# Side-chain replacements in a minibinder against restriction endonuclease subunit S

The target was restriction endonuclease subunit S from Corynebacterium.

Target sequence: MPVVDSSIWQEFVIGDLFEVKTSRTYAVRELEEITVGDEETINYVVRTKFNNGIKYRVHNTNELVVCPAGTISFGAENSVFFYQDEDYVVGRDVAYVDTQHLSRKVCLFLTAVLNTLTNRYSYD

Starting binder sequence: GRYYLEIDLENKKLILYAENPEVAKLFKELFEALEKLDEEGKLTLEKGQEVIAEYFKKIEEAEKASQ

Computed backbone of the complex, before any changes:
Amino acid sequence: MPVVDSSIWQEFVIGDLFEVKTSRTYAVRELEEITVGDEETINYVVRTKFNNGIKYRVHNTNELVVCPAGTISFGAENSVFFYQDEDYVVGRDVAYVDTQHLSRKVCLFLTAVLNTLTNRYSYD
Amino acid sequence: GRYYLEIDLENKKLILYAENPEVAKLFKELFEALEKLDEEGKLTLEKGQEVIAEYFKKIEEAEKASQ
């Protein structure tokens, strides 16, 4: 068996295949609650591991900086990846993989693989 | 683990670190295979699951062979 030098780590940068992007983040106090009959709402994606990352919907003003549908959101600290079917705004420490050039099917499989990679080191 | 995913927001990268170069290669091939199947109109739920399962099996075998 050849001796493997442990000081040499192979690096495959997944980002070379997909761009990681950040956006302006919003705290709860910066966002407006929805009202009855509100036709202008948008998902608010945060670091939660539940509900596809969605805390709730908020009132969508034309001033909000929006993350595009067809991307994969993730929290930097908890490393949980979610495919977002709709445009969204993000909370603290949420970023996304820009997968808008890929089909929904590829994105769903990619999301599953990314979550498998992060769950290898997670303890509940 | 012998491989893990690092999130580097400062450099806008997802980085796979693998001790075994064959494992790193297999992950790259997995992503490329999924994209190719989709491009050819052949990516079904069943086919995608098959490909993922096959590549994770190869990764497991490569990990065992390196011990």

All structures and binding outcomes here were computed, with no experimental measurements behind them.

## Step 1: P21T

P21T, in the binder's first helix, left predicted binding about the same. Threonine rested against target Q10 just as proline had, suggesting that this contact did not need the proline ring. The starting design was kept.

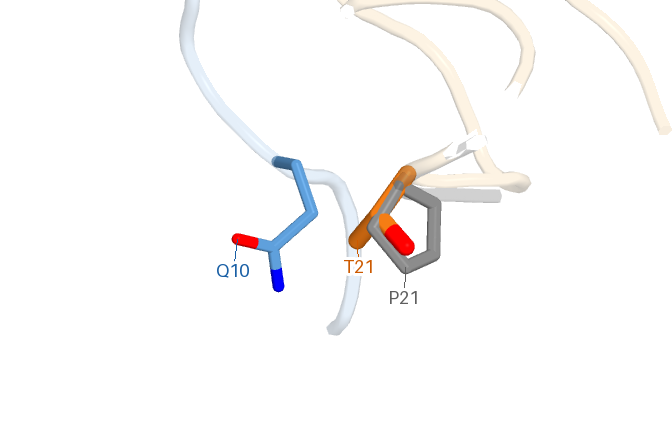
P21T beside target Q10, with the old side chain in gray, the new one in orange and target residues in blue. Each close-up shows one of several predicted models, with close polar atoms joined by dashes; the description keeps to bonds found in a majority of the models.

## Step 2: Y17E

Predicted affinity hardly moved with Y17E, in the binder's second strand, and the replacement was not kept. Glutamate, like tyrosine, lay against target W9. The binder adopted a different pose, however, so the two side chains were not necessarily interchangeable in the original arrangement.

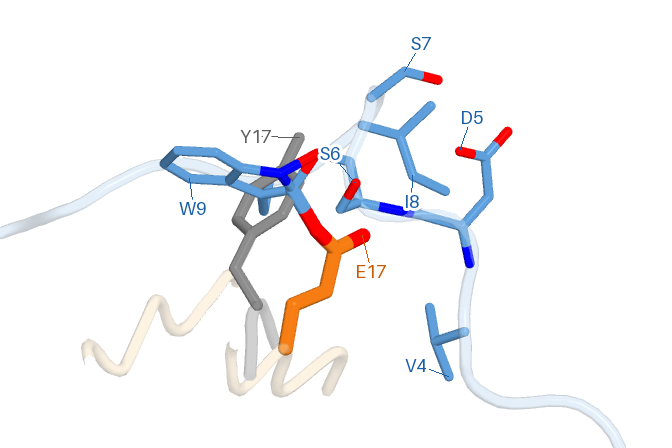
Y17E near target residues V4 to W9, with the old binder laid onto the new pose.

## Step 3: F31M

F31M, in the first helix, was predicted to destabilize the complex severely and was discarded. The phenylalanine had nestled among target F12, I14, L17, L110 and V113; with methionine, the binder could not be placed reliably. Both side chains are hydrophobic, so this pocket probably also needed the ring's bulk and rigid shape.

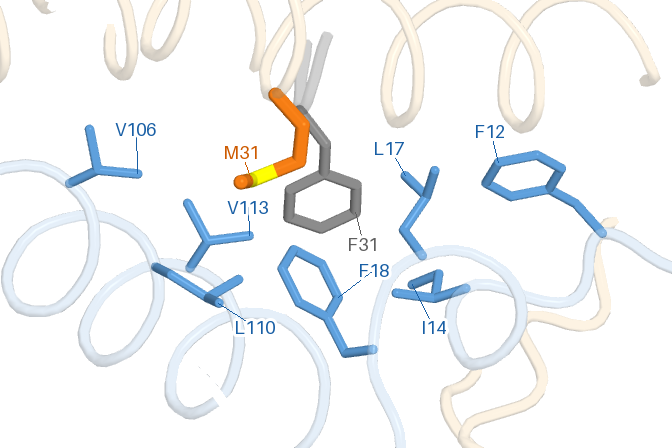
F31M among target F12, I14, L17, L110 and V113.

## Step 4: E35R

Predicted binding was stronger with E35R, also in the first helix, and this became the best design so far. Glutamate had only grazed target F18, L102 and V106. Arginine settled against L102, while binder F31 gained contact with target F18. Arginine's longer hydrocarbon stem may have suited this nonpolar patch while letting its charge reach water.

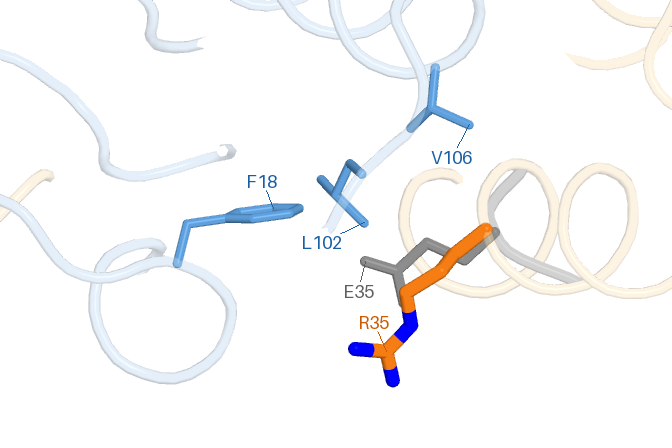
E35R beside target F18, L102 and V106.

## Step 5: K12D

K12D, in the second strand, made the design far less likely to bind, by the model, and was dropped. Lysine had lain against target V20, which the short aspartate scarcely reached. A salt bridge between binder E63 and target R120 also disappeared. Poorer packing and a carboxylate near a nonpolar residue were plausible causes.

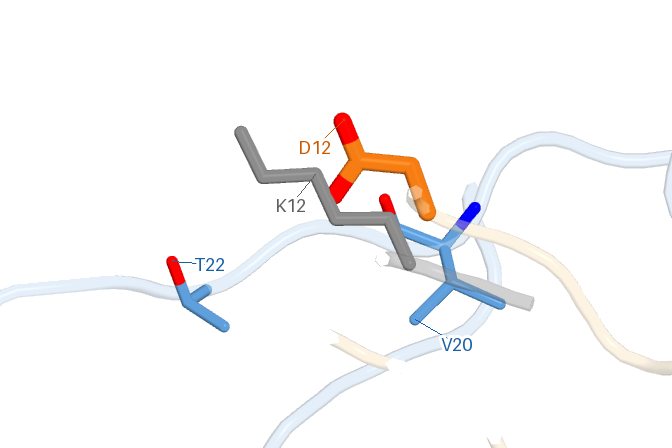
K12D near target V20 and T22.

## Step 6: K12R

K12R left predicted affinity essentially unchanged and was not adopted. Arginine preserved the contact with target V20 and added a hydrogen bond to target T22. Binder E63 again lost its salt bridge, so that loss alone was unlikely to explain step 5. Length or positive charge at position 12 seemed more important.

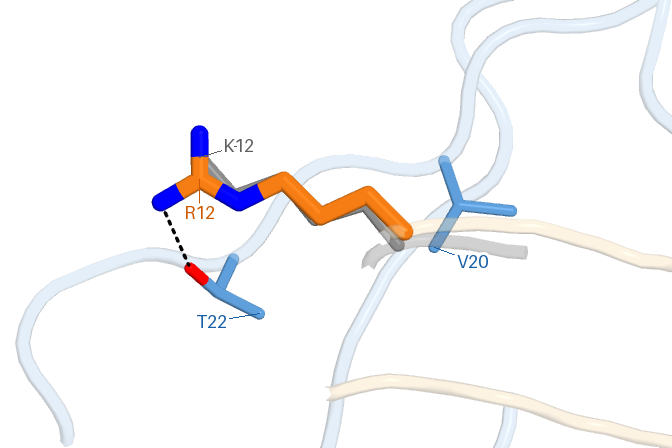
K12R near target V20 and T22.

## Step 7: L14E

Predicted affinity decreased sharply with L14E, in the second strand, so leucine stayed. It had contacted target I14, V20, F74 and F81, while its backbone hydrogen-bonded to that of I14. The glutamate variant had no dependable bound arrangement, probably because burying a charge among these hydrophobic residues was too costly.

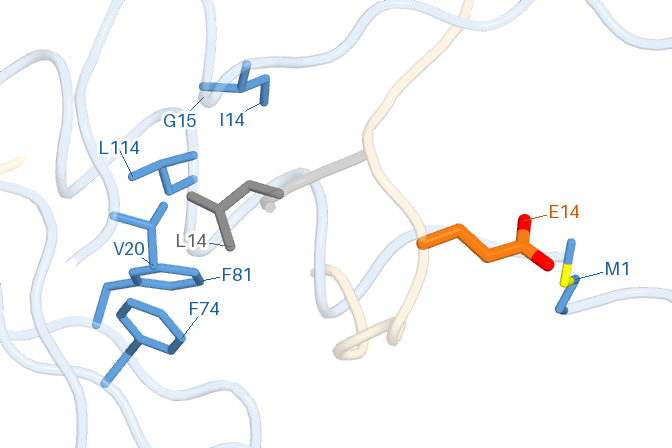
L14E among target I14, V20, F74 and F81, with the variant laid onto the earlier design's pose.

## Step 8: Y3I

Y3I, in the first strand, gave much weaker predicted binding and was rejected. Tyrosine had leaned on target L117 and R120 and hydrogen-bonded to the latter; isoleucine met target Y121 instead. Binder L5 also lost target L117, and binder F31 lost target F18. A shorter, branched side chain apparently could not stand in for the ring.

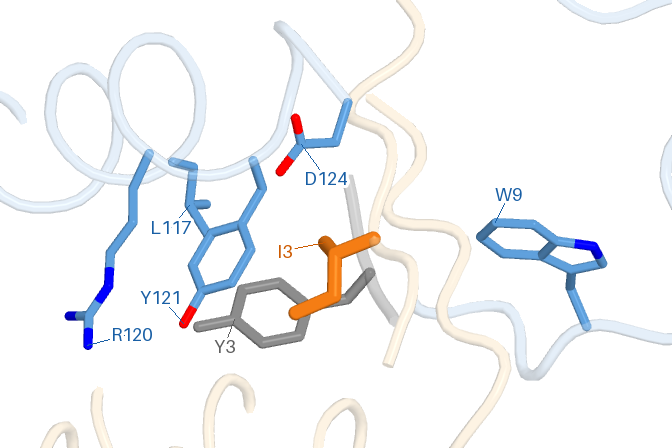
Y3I near target L117, R120 and Y121.

## Step 9: L5Q

L5Q, on the same strand, was predicted to destabilize the complex greatly and was set aside. Leucine had touched target F81, L117 and T118. Glutamine kept the first two contacts and hydrogen-bonded to T118, but binder L9 lost target A95 and binder L14 lost target F74. The new bond probably could not repay the cost of taking an amide out of water.

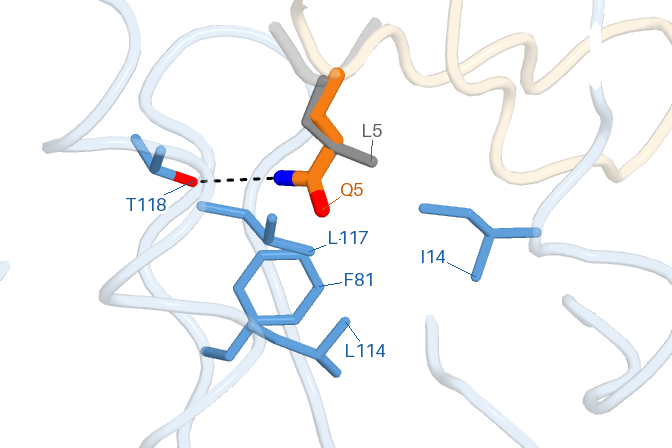
L5Q among target F81, L117 and T118.

## Step 10: Y3F

With Y3F, predicted affinity decreased, though less than with Y3I, and tyrosine was retained. Phenylalanine preserved the packing against target L117 and R120 but lacked the hydrogen bond to R120. Together, the two replacements suggested that the ring did much of the work and the hydroxyl added to it.

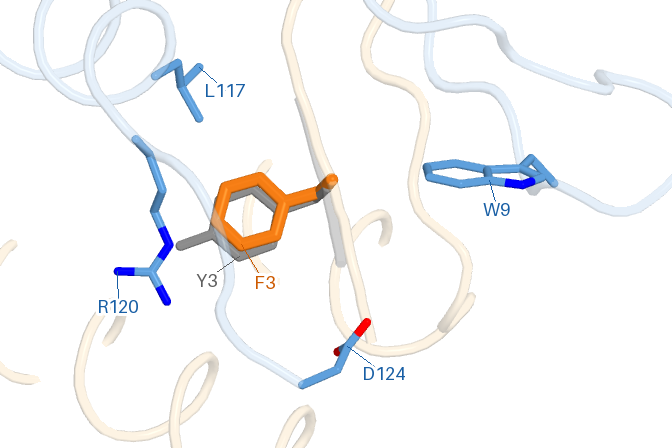
Y3F near target W9, L117 and R120.

## Step 11: L14S

By the model, L14S left the design far less likely to bind, and it was discarded. Leucine had filled the space among target I14, V20, F74 and F81, whereas serine yielded no trustworthy complex. Because serine is small and uncharged, avoiding charge seemed insufficient here: the pocket probably required hydrophobic bulk.

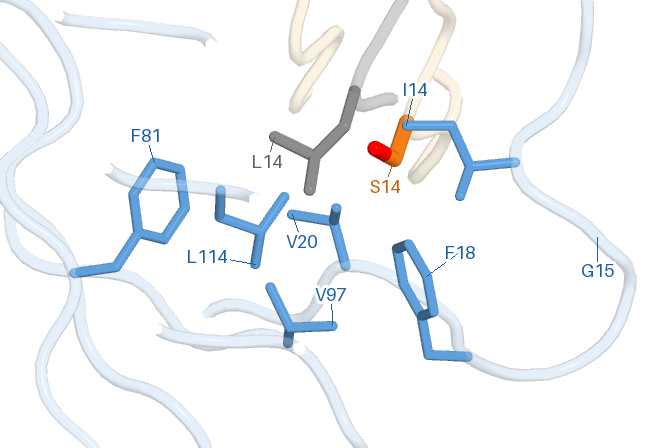
L14S among target I14, V20 and F81.

## Step 12: L30S

L30S, in the first helix, made little difference to predicted binding and was not carried forward. Leucine had touched target V113, while serine made no lasting contact. Binder F31 lost target F12 and V113, but binder A24 gained target F12 and binder F27 gained target L17 and L110. This repacking may have offset the losses.

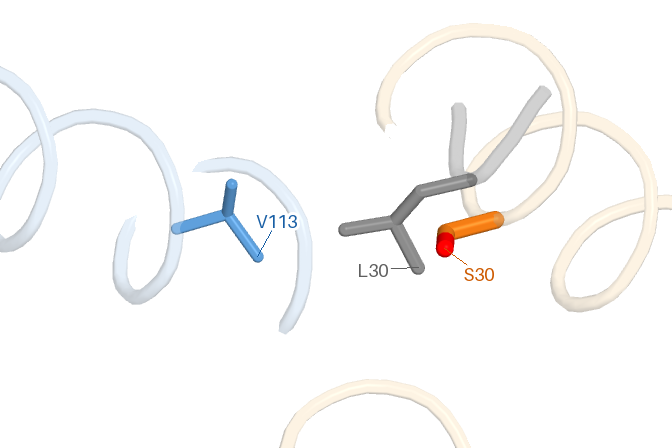
L30S beside target V113.

## Step 13: A18V

Predicted binding was far weaker with A18V, in the second strand, so alanine remained. Both residues made a backbone hydrogen bond to target Q10. Elsewhere, binder L14 lost its backbone bond to target I14 and its contact with target F74, and binder F31 lost target F12. Although binder L16 gained contacts, the bulkier valine may have pushed the strand out of its close fit.

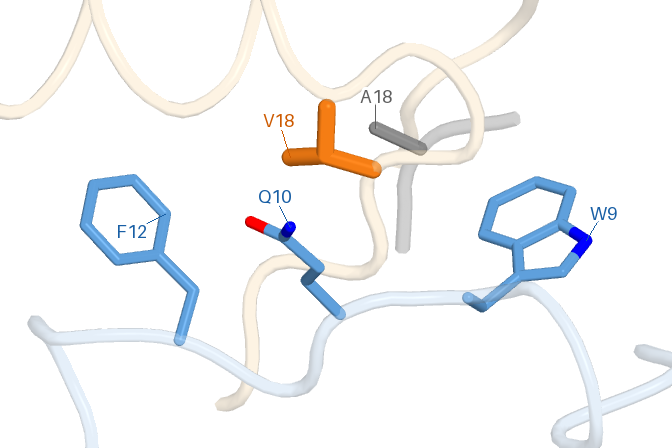
A18V near target W9, Q10 and F12.

## Step 14: G1N

G1N, at the binder's N-terminus, was predicted neither to stabilize nor to destabilize the complex appreciably, and it was left out. Glycine had only brushed target Y121 and Y123, and asparagine was similarly loose beside target R120 and S122. Binder E63 lost its salt bridge to target R120, again without evident cost.

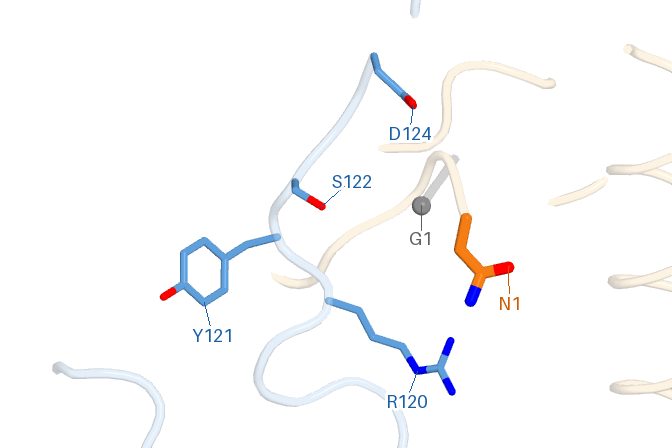
G1N near target R120, Y121 and S122.

## Step 15: L34F

L34F, in the first helix, was predicted to stabilize the complex and joined E35R in the best design so far. Leucine had hardly reached target V106 and F109. Phenylalanine pressed against target F109, L110 and V113, and binder L16 gained target I14. The larger ring probably filled space left open along the target's hydrophobic helix.

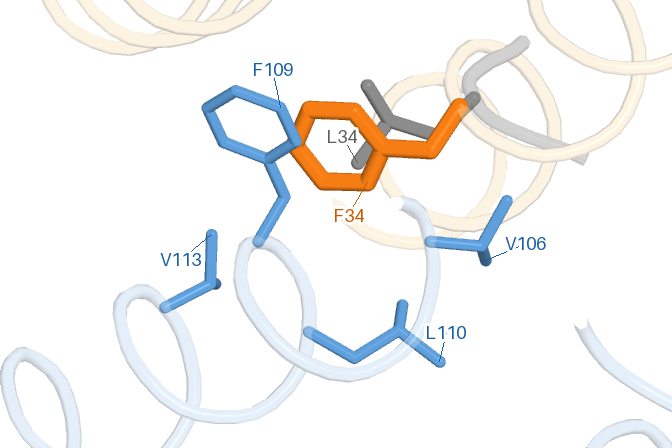
L34F beside target V106, F109, L110 and V113.

## Step 16: K13Q

Predicted affinity increased with K13Q, in the second strand, and the replacement was kept. Lysine had rested on target V13, whereas glutamine only skimmed target V13 and V20. Binder I15 picked up target V13 and binder F27 gained target F12, but binder I7, L16 and L45 each lost contact with a target residue. These mixed changes did not clearly explain the gain.

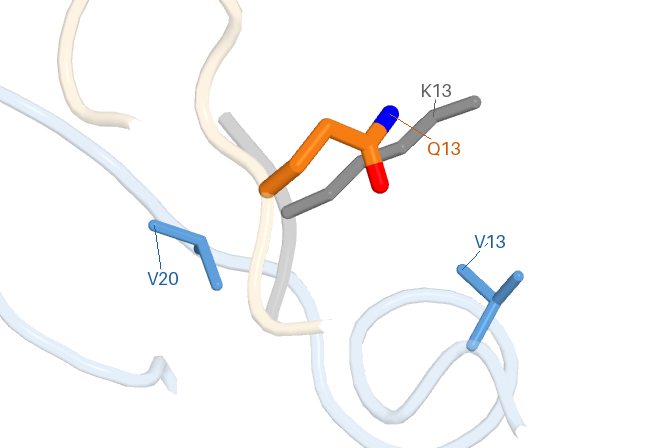
K13Q near target V13 and V20.

## The final design and what the target favored

The best design overall carried K13Q+L34F+E35R. Its predicted binding was far stronger than that of the starting design, and its interface was modelled with confidence.

Final binder sequence: GRYYLEIDLENKQLILYAENPEVAKLFKELFEAFRKLDEEGKLTLEKGQEVIAEYFKKIEEAEKASQ

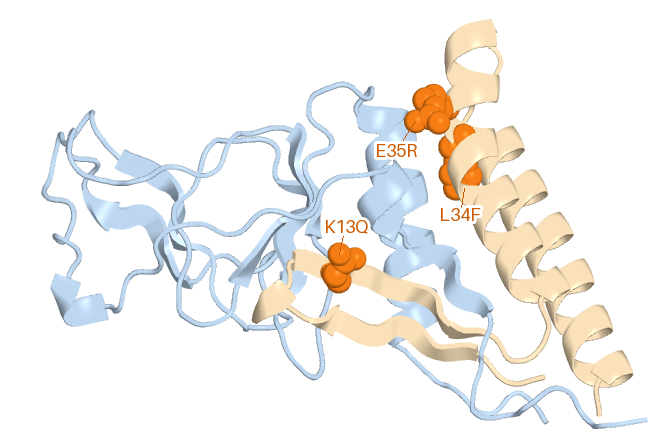
The whole final complex, with the target in pale blue, the binder in pale orange and the side chains changed by K13Q+L34F+E35R as orange spheres.

The predictions favored a binder strand paired with the target, with the backbones of binder L14, L16 and A18 bonded to target I14, F12 and Q10, respectively. Along that strand, they preferred small alanine at position 18 and a long, positive lysine or arginine at 12. Glutamine outperformed lysine at 13, for unclear reasons.

Around this pairing, they favored well-fitted hydrophobic side chains: binder leucines at 5 and 14 against the patch around target F81, and phenylalanines at 31 and 34 against target L110 and V113. Arginine suited position 35, beside target L102. Tyrosine was the best residue tried at position 3, although its hydrogen bond to target R120 did not appear in the final complex.

The replacements to avoid, by the model, were polar residues at binder positions 5 and 14, aspartate at 12, valine at 18, and loss of the ring at 3 or 31. Positions 1, 17, 21 and 30 each tolerated the one replacement tried, though with a changed pose for 17. An added hydrogen bond, as at 5 or 12, was not enough to strengthen predicted binding.